Editing a minibinder against a Leptospira leucine-rich repeat protein

The target was a leucine-rich repeat protein from Leptospira.

Target sequence: MEPIGELKNLKALHIENVRRITNFSGLGRAQELRYLSINGTFDWAQPIESFDFLSGLNQLEFFSLGFVRSLAKTPALEALACLTSLKEIRIPNHIFTLLDYALLETGLSGVKGSTFPPFKKYMSGLDTDGEWFYLLGKKAGRIKGSSPKAKEKCETHLKAYEETKINARKLLDTLAKR

Starting binder sequence: SRLLEIEPFADGVTGTLTPADGGDAIVLELPSPNSTATAILPDGIRLYAFALEDEEPLRRDFRSVADESLARNR

Folding the sequences together gives this model.
Amino acid sequence: MEPIGELKNLKALHIENVRRITNFSGLGRAQELRYLSINGTFDWAQPIESFDFLSGLNQLEFFSLGFVRSLAKTPALEALACLTSLKEIRIPNHIFTLLDYALLETGLSGVKGSTFPPFKKYMSGLDTDGEWFYLLGKKAGRIKGSSPKAKEKCETHLKAYEETKINARKLLDTLAKR
Amino acid sequence: SRLLEIEPFADGVTGTLTPADGGDAIVLELPSPNSTATAILPDGIRLYAFALEDEEPLRRDFRSVADESLARNR
Repeated sequence: MEPIGELKNLKALHIENVRRITNFSGLGRAQELRYLSINGTFDWAQPIESFDFLSGLNQLEFFSLGFVRSLAKTPALEALACLTSLKEIRIPNHIFTLLDYALLETGLSGVKGSTFPPFKKYMSGLDTDGEWFYLLGKKAGRIKGSSPKAKEKCETHLKAYEETKINARKLLDTLAKR
Repeated sequence: SRLLEIEPFADGVTGTLTPADGGDAIVLELPSPNSTATAILPDGIRLYAFALEDEEPLRRDFRSVADESLARNR
């Protein structure tokens, strides 16, 4: 996305279903961006190689991802977690690591959408089996509420996330000293 | 990596997004500093670019695009 990042006066950009484009580093030059959204589709998650391009977008107020697959190094979201201009984010709960979500919740405290429950209850749309608990994080999965291990699994995940937030604070403190 | 190229034209700009595989480029025009541009292609590619200076129309119109995208692509 290199030349798009050089758009003069570009204030908002929505990019949808650009499937074969995986390198968005050019967006880092669109320094007047206030609103940015990148979506794939349910059937074809949009791959994104890196989120480090966000580190120059100091006017960004809104950042949203939908139906995205991250190819980034882990942690992927250090740049986003440091953007003090943000007022709202919309980040899916299942495409990044716990450390990434902990970075966002810790670094963007008070920003709308920056709180990530370590587990969240859902009722299925075709709910013949009752409730499900979806666990925060890439490949963390879900468990039926009726499972005898549901409580233990959710509590274990909560503890892991709380420990991860401690590590996220340390990392953010290091990034601030750079 | 693929790109949207931006070129000045009078009071506006033109952007071109070139797919990595050499397919047809997507051209966006922002004809003035206070305008929007949309490219919608048959294979489902959509680009919405906003050069609006006014806070409320920018926020309102962009959020509408983002919300409709999530609903459409579910």

All structures here were modeled, so every effect on binding is a prediction rather than a measurement.

The first trial made three binder edits: V13R, I45M and D67S. V13 and I45, both on strands, rested against the target's L7 and V18 respectively, while D67, on the helix, formed a salt bridge with target R90. The variant scored far below the start. It could not be placed reliably on the target, perhaps because two hydrophobic contacts and a charge pair were disturbed at once.

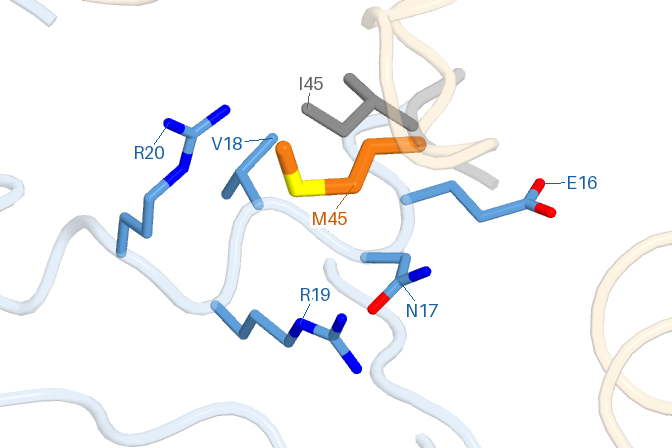
I45M near target E16, N17 and V18, with the old side chain in gray, the new one in orange and target residues in blue. Dashes in these pictures mark polar contacts in a single prediction; some don't hold up in repeat predictions, and the text doesn't count them.

Next came L70M and R72G, both on the binder's helix. L70 only grazed target N39, G66 and F67, whereas R72 made a salt bridge with target E16. This pair scored far below the start, with no dependable binding geometry. Glycine removed the charge and tends to loosen helices, either of which might have hurt.

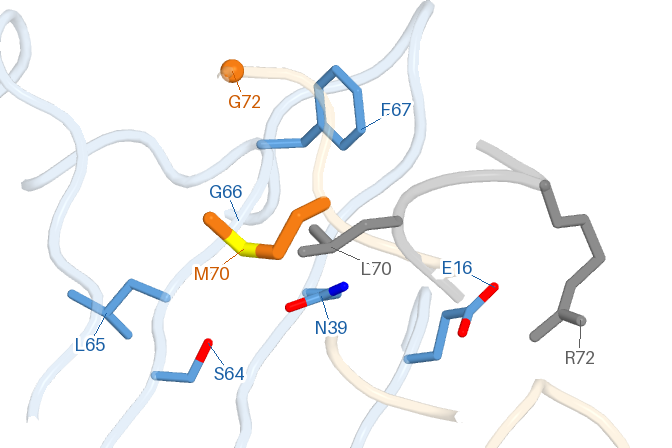
L70M and R72G beside target E16, N39, G66 and F67.

The third trial combined L3R, V27A and N73F. L3 touched target M1, and V27 had no lasting partner. N73, late in the helix, hydrogen-bonded to target E16 and the backbone of F42, and lay against T41 and F67. The result scored below the start, and its placement was uncertain. Phenylalanine cannot make asparagine's side-chain hydrogen bonds, one possible cost among the three edits.

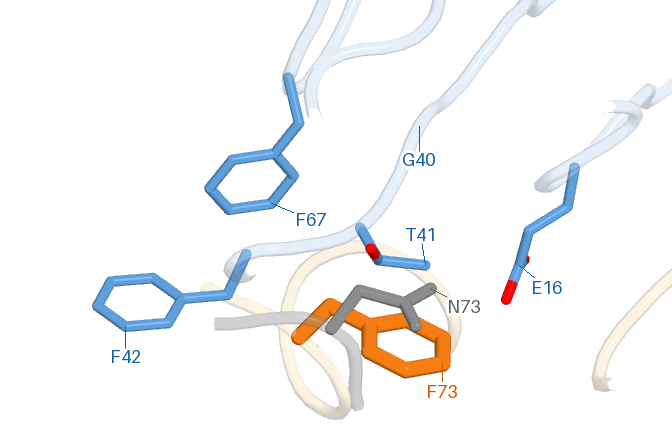
N73F among target E16, T41, F42 and F67.

S1N and A49W changed two binder residues with only faint contacts: S1 near target N23, and A49 near target L10, A12 and L13. The design scored far below the start and gave no convincing complex. Position 49 lay between two residues that bonded to the backbone of a target strand, so a tryptophan there may have wedged the strands apart.

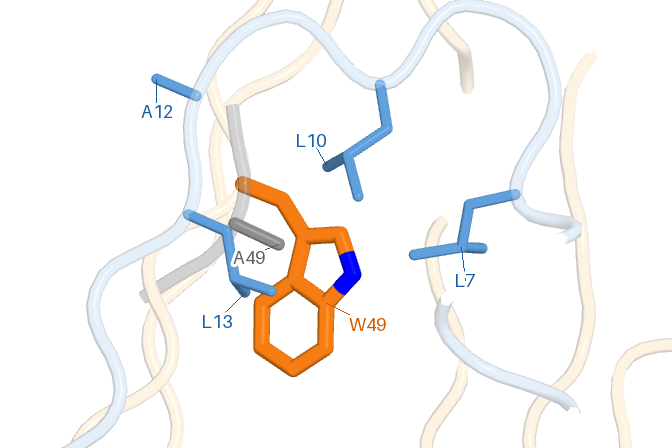
A49W overlaid on the earlier design's pose, with target L7, L10, A12 and L13.

The fifth trial made V65Q, A66H and R74F. On the helix, V65 leaned on target H14, and A66 brushed target H14, S37 and N39. The terminal R74 skimmed target F42 and F67. Together the edits scored below the start. The new contacts could not be read with confidence, though two larger polar side chains may have crowded target H14.

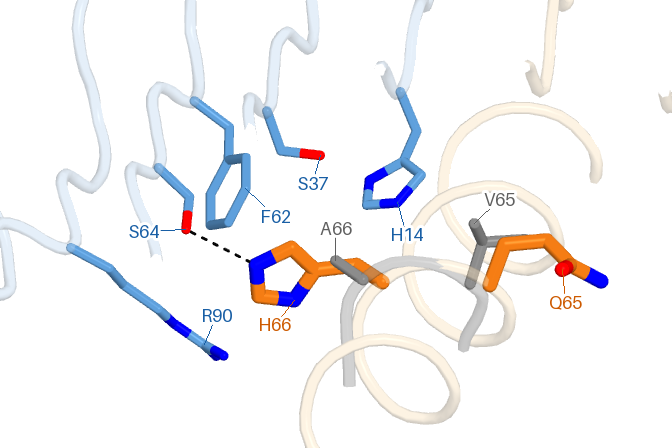
A66H and V65Q facing target H14, S37 and F62.

F9S and A66Q followed. F9, on the binder's first strand, had no consistent target contact, and A66 was the small helix residue near target H14, S37 and N39. This variant scored above the start and became the best design so far, carrying both edits forward. Q66 reached the target's F62, suggesting that a longer, flexible side chain filled useful space, although F9S may have contributed. Elsewhere, binder R2 gained a backbone hydrogen bond with target T22. The salt bridge from binder D67 to target R90 disappeared, so it was apparently dispensable.

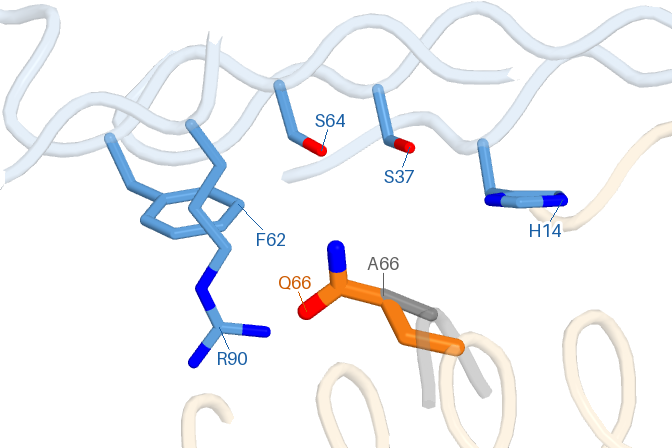
A66Q with target H14, S37, F62, S64 and R90.

The seventh trial introduced R2V, I6W and T14M. R2 lay against target R20 and I21 and made backbone hydrogen bonds with T22 and N23. I6 touched target I4, and T14 just reached target L7. The trio scored far below the best design so far, leaving the binding geometry unresolved. Tryptophan may have been too bulky, or branched valine may have suited the backbone at position 2 poorly.

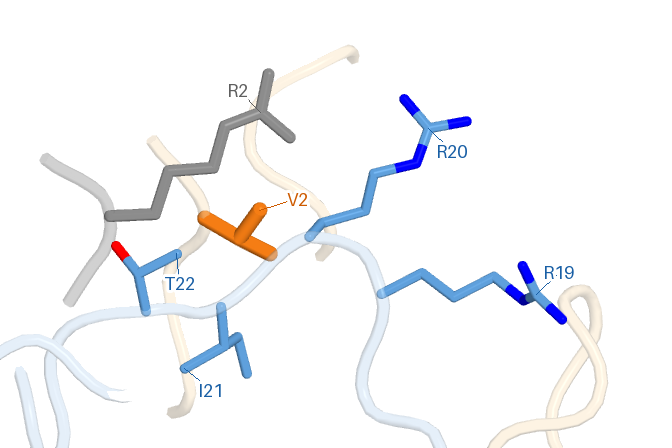
R2V alongside target R19, R20, I21 and T22.

V13I, F62I and S69N were tried together. V13 by then hardly met target L7. The binder's F62 sat in a broad patch formed by target A12, H14, Y35, L36, S37 and F62, while S69 hydrogen-bonded to target E16 and N39. The variant scored far below the best design so far, and no trustworthy placement emerged. Isoleucine probably could not cover the patch as the flat ring had, and asparagine may have overshot the serine's partners.

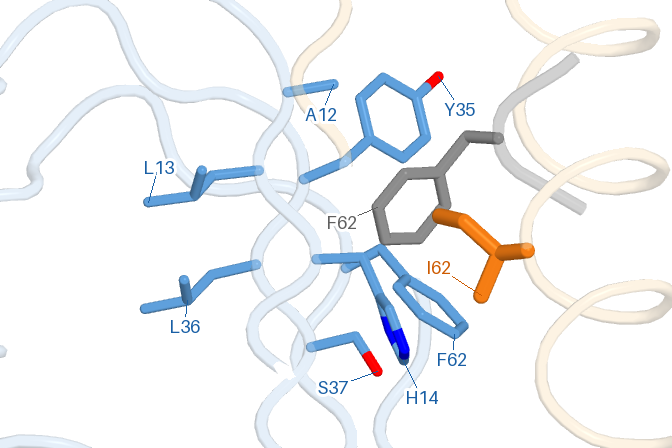
Binder edit F62I amid target A12, H14, Y35, L36, S37 and F62.

The ninth trial paired L4E with R59F. L4 nestled against target I21 and F24 and shared a backbone hydrogen bond with N23, while R59 lay along target Y35. The pair scored far below the best design so far, without a reliable model of the complex. Placing a charge beside hydrophobic residues was a plausible cost, but the new ring on the helix could also have been responsible.

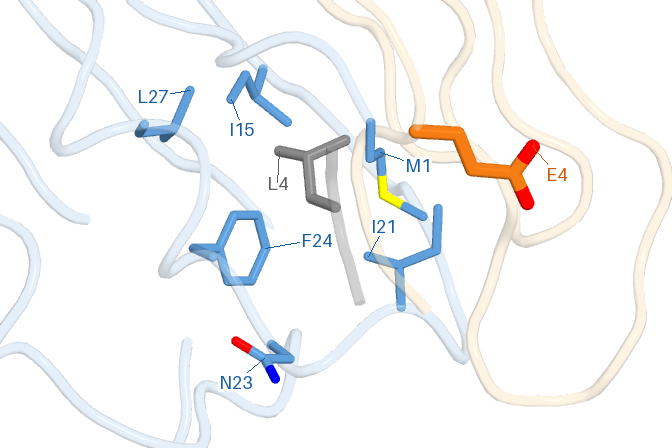
L4E overlaid on the earlier design's pose, with target I21, N23, F24 and L27.

A51W and Q66F added two aromatic side chains. A51, in a binder loop, touched target N9, and Q66 met target F62. This design scored far below the best design so far, and where it would sit was unclear. Both ringed residues tried at position 66, histidine and phenylalanine, appeared in losing variants. That hinted at a preference for a slimmer side chain, although neither was tested alone.

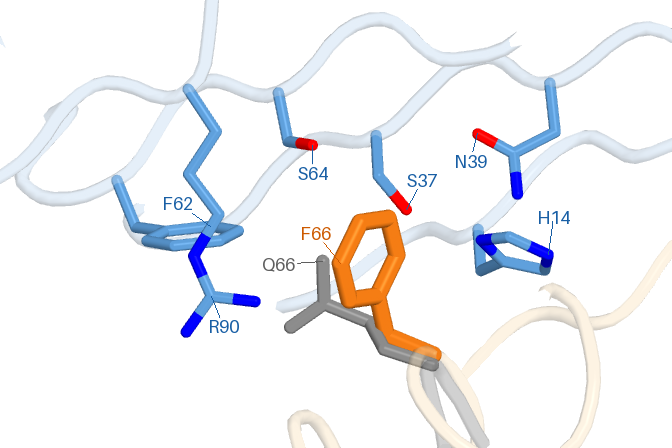
Q66F near target H14, S37, N39 and F62.

The eleventh trial made T14N, E55D and F62M. T14 grazed target L7, E55 formed a salt bridge with target R34 and a hydrogen bond with Y35, and binder F62 covered the patch around target H14 and Y35. These edits scored far below the best design so far and yielded no clear placement. The shorter aspartate may have fallen short of its partners, and methionine, like isoleucine, may have been a poor substitute for the ring.

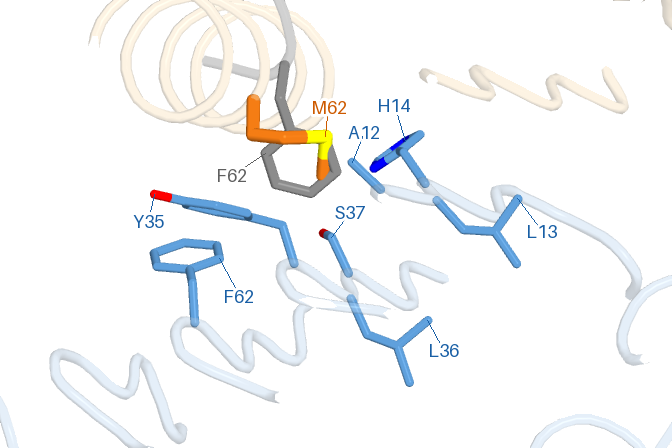
Binder edit F62M with target A12, H14, Y35, L36, S37 and F62.

P8M and F50N altered two binder strands. P8 touched target E2 and E6, while F50 rested on target A12 and made backbone hydrogen bonds with K11 and A12. The variant scored below the best design so far. M8 met target P3 and E6, and N50 kept the phenylalanine's partners. Farther away, hydrogen bonds from binder S1 to target E49 and from binder R2 to target T22 were lost. Those losses may have mattered, but the contacts did not show which edit caused them.

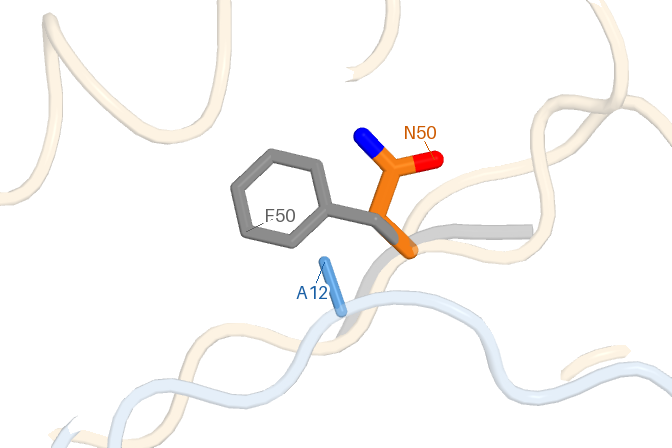
F50N next to target A12.

The thirteenth trial combined R2E and L47W. Besides its backbone bonds, R2 held a positive charge close to target R20, and L47 sat against target I15. The result scored about level with the best design so far, and neither edit was kept. E2 still touched target R20 and I21 but lost the backbone bonds, while W47 met target L13 instead of I15. Relief of charge repulsion may have been offset by the lost bonds.

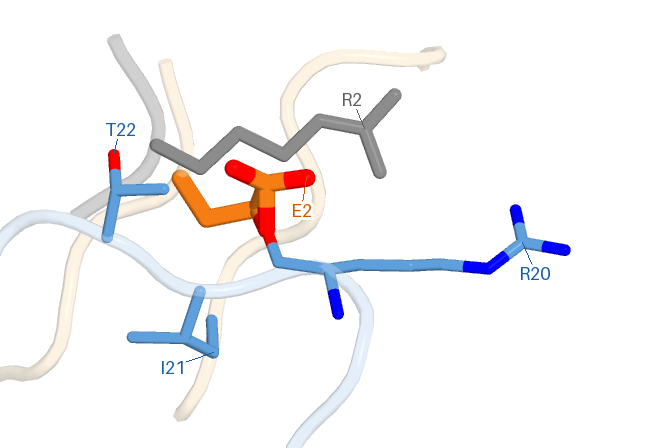
R2E beside target R20, I21 and T22.

R2G and L4N came next, replacing the arginine beside target R20 and the leucine against target I21 and F24. This pair scored above the best design so far, and both edits were carried forward. G2 had no steady partner and N4 made only glancing contacts, but binder L17, P19 and I26 gained contacts with target I21, R20 and V18 respectively. Removing the arginine may have eased repulsion and let neighboring parts of the binder settle closer, though the two edits' effects could not be separated.

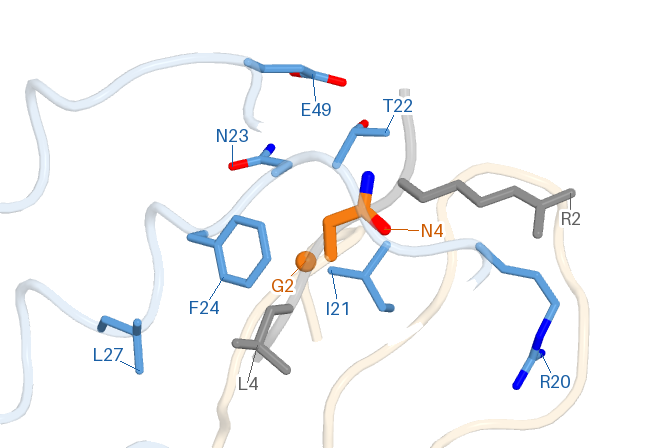
L4N and R2G with target R20, I21, T22, N23 and F24.

The fifteenth trial made L17I and A49R. L17 touched target I21, and A49 remained at the fringe of target L10, A12 and L13. The design scored far below the best design so far and could not be positioned with confidence. Like tryptophan, arginine may have been too large for position 49, and it also brought a charge to a hydrophobic spot.

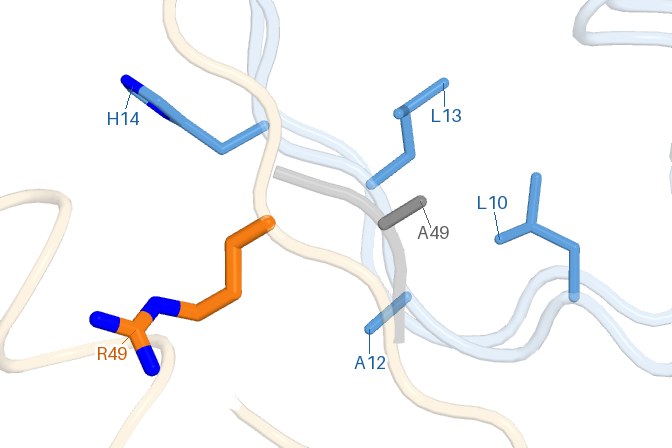
A49R facing target L10, A12, L13 and H14.

Then came N4S, A49I and R72H. N4 lightly met the target around N23 and F24, A49 brushed the patch around target A12, and R72 paired with target E16. The combination scored far below the best design so far, again without a credible complex. Every enlargement of A49 and both replacements of R72 had now accompanied large drops, consistent with a tight space and a useful salt bridge, though other edits were always present.

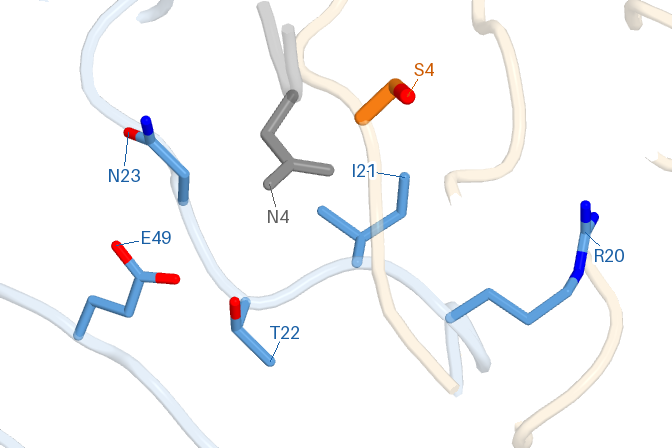
N4S overlaid on the earlier design's pose, with target R20, I21, T22, N23 and E49.

The seventeenth trial paired I26E with G44M. I26 lay against target V18 and I21, and the backbone of G44 hydrogen-bonded to target N17. The variant scored far below the best design so far. E26 made no stable contact, M44 only skimmed target E16 and N17, and the binder shifted, with its L17 and P19 losing hold of target I21. A charge probably suited that hydrophobic patch poorly, and methionine may have disturbed a backbone shape that glycine allowed.

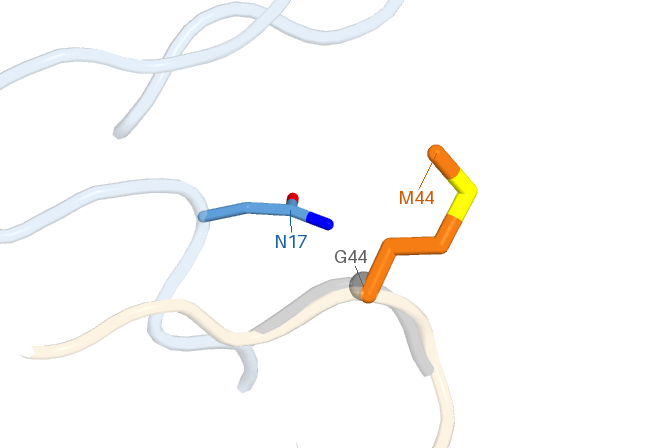
G44M next to target N17.

N4L, P8G and G15L were made together. N4 had only light contacts around target N23 and F24, and neither P8 nor G15 had a steady partner. This design scored far above the best design so far, and all three edits were kept. The restored L4 made a backbone hydrogen bond with target N23 and pressed against F24 and L27. L15 reached target L13, while G8 had no lasting contact. Binder G2 gained backbone bonds with target R20 and T22, and S1 again bonded to target E49. Added hydrophobic contact and a better anchored N-terminus likely worked together.

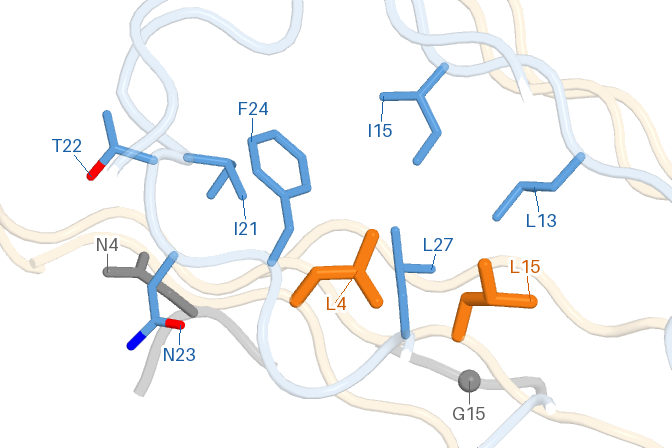
N4L and G15L with target L13, N23, F24 and L27.

That variant was the best overall and scored far above the start, with a confidently predicted interface. It differed from the start by R2G, P8G, F9S, G15L and A66Q, since position 4 had returned to leucine.

Final binder sequence: SGLLEIEGSADGVTLTLTPADGGDAIVLELPSPNSTATAILPDGIRLYAFALEDEEPLRRDFRSVQDESLARNR

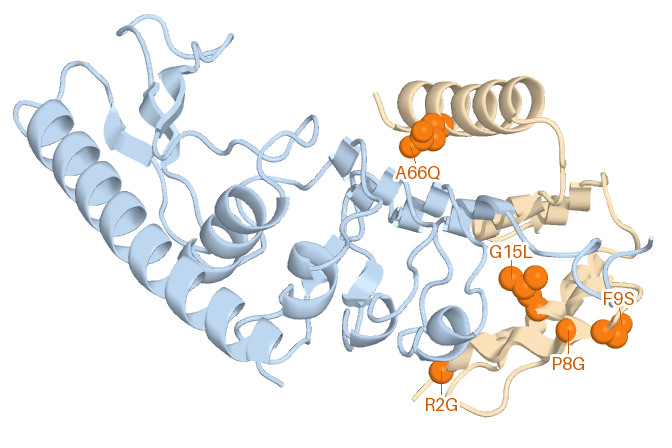
The whole final complex, with the target in pale blue, the binder in pale orange and side chains that differ from the start as orange spheres.

The predictions favored a binder that paired its backbone with the target in two places: binder R46, Y48 and F50 along target K11 to E16, and binder G2 and L4 along target R20 to N23. Around these bonds they favored hydrophobic side chains, with leucines at binder positions 4, 15 and 17 covering target L13, V18, I21, F24 and L27. Asparagine was tolerated at position 4, but the top design had leucine there, along with glycine at 2 in place of a positive charge beside target R20.

On the binder's helix, the predictions favored an aromatic ring at 62, a flexible glutamine at 66, and small hydrogen-bonding residues at 69 and 73. Salt bridges flanked the ring, from binder E55 to target R34 and from binder R72 to target E16. The changes to avoid were enlarging A49 or G44, putting a ring at 66, replacing the binder's F62 or R72, and adding charge at 4 or 26, where the target surface was hydrophobic. Because every trial combined edits, these preferences remain inferences, best supported where different substitutions at one position pointed the same way.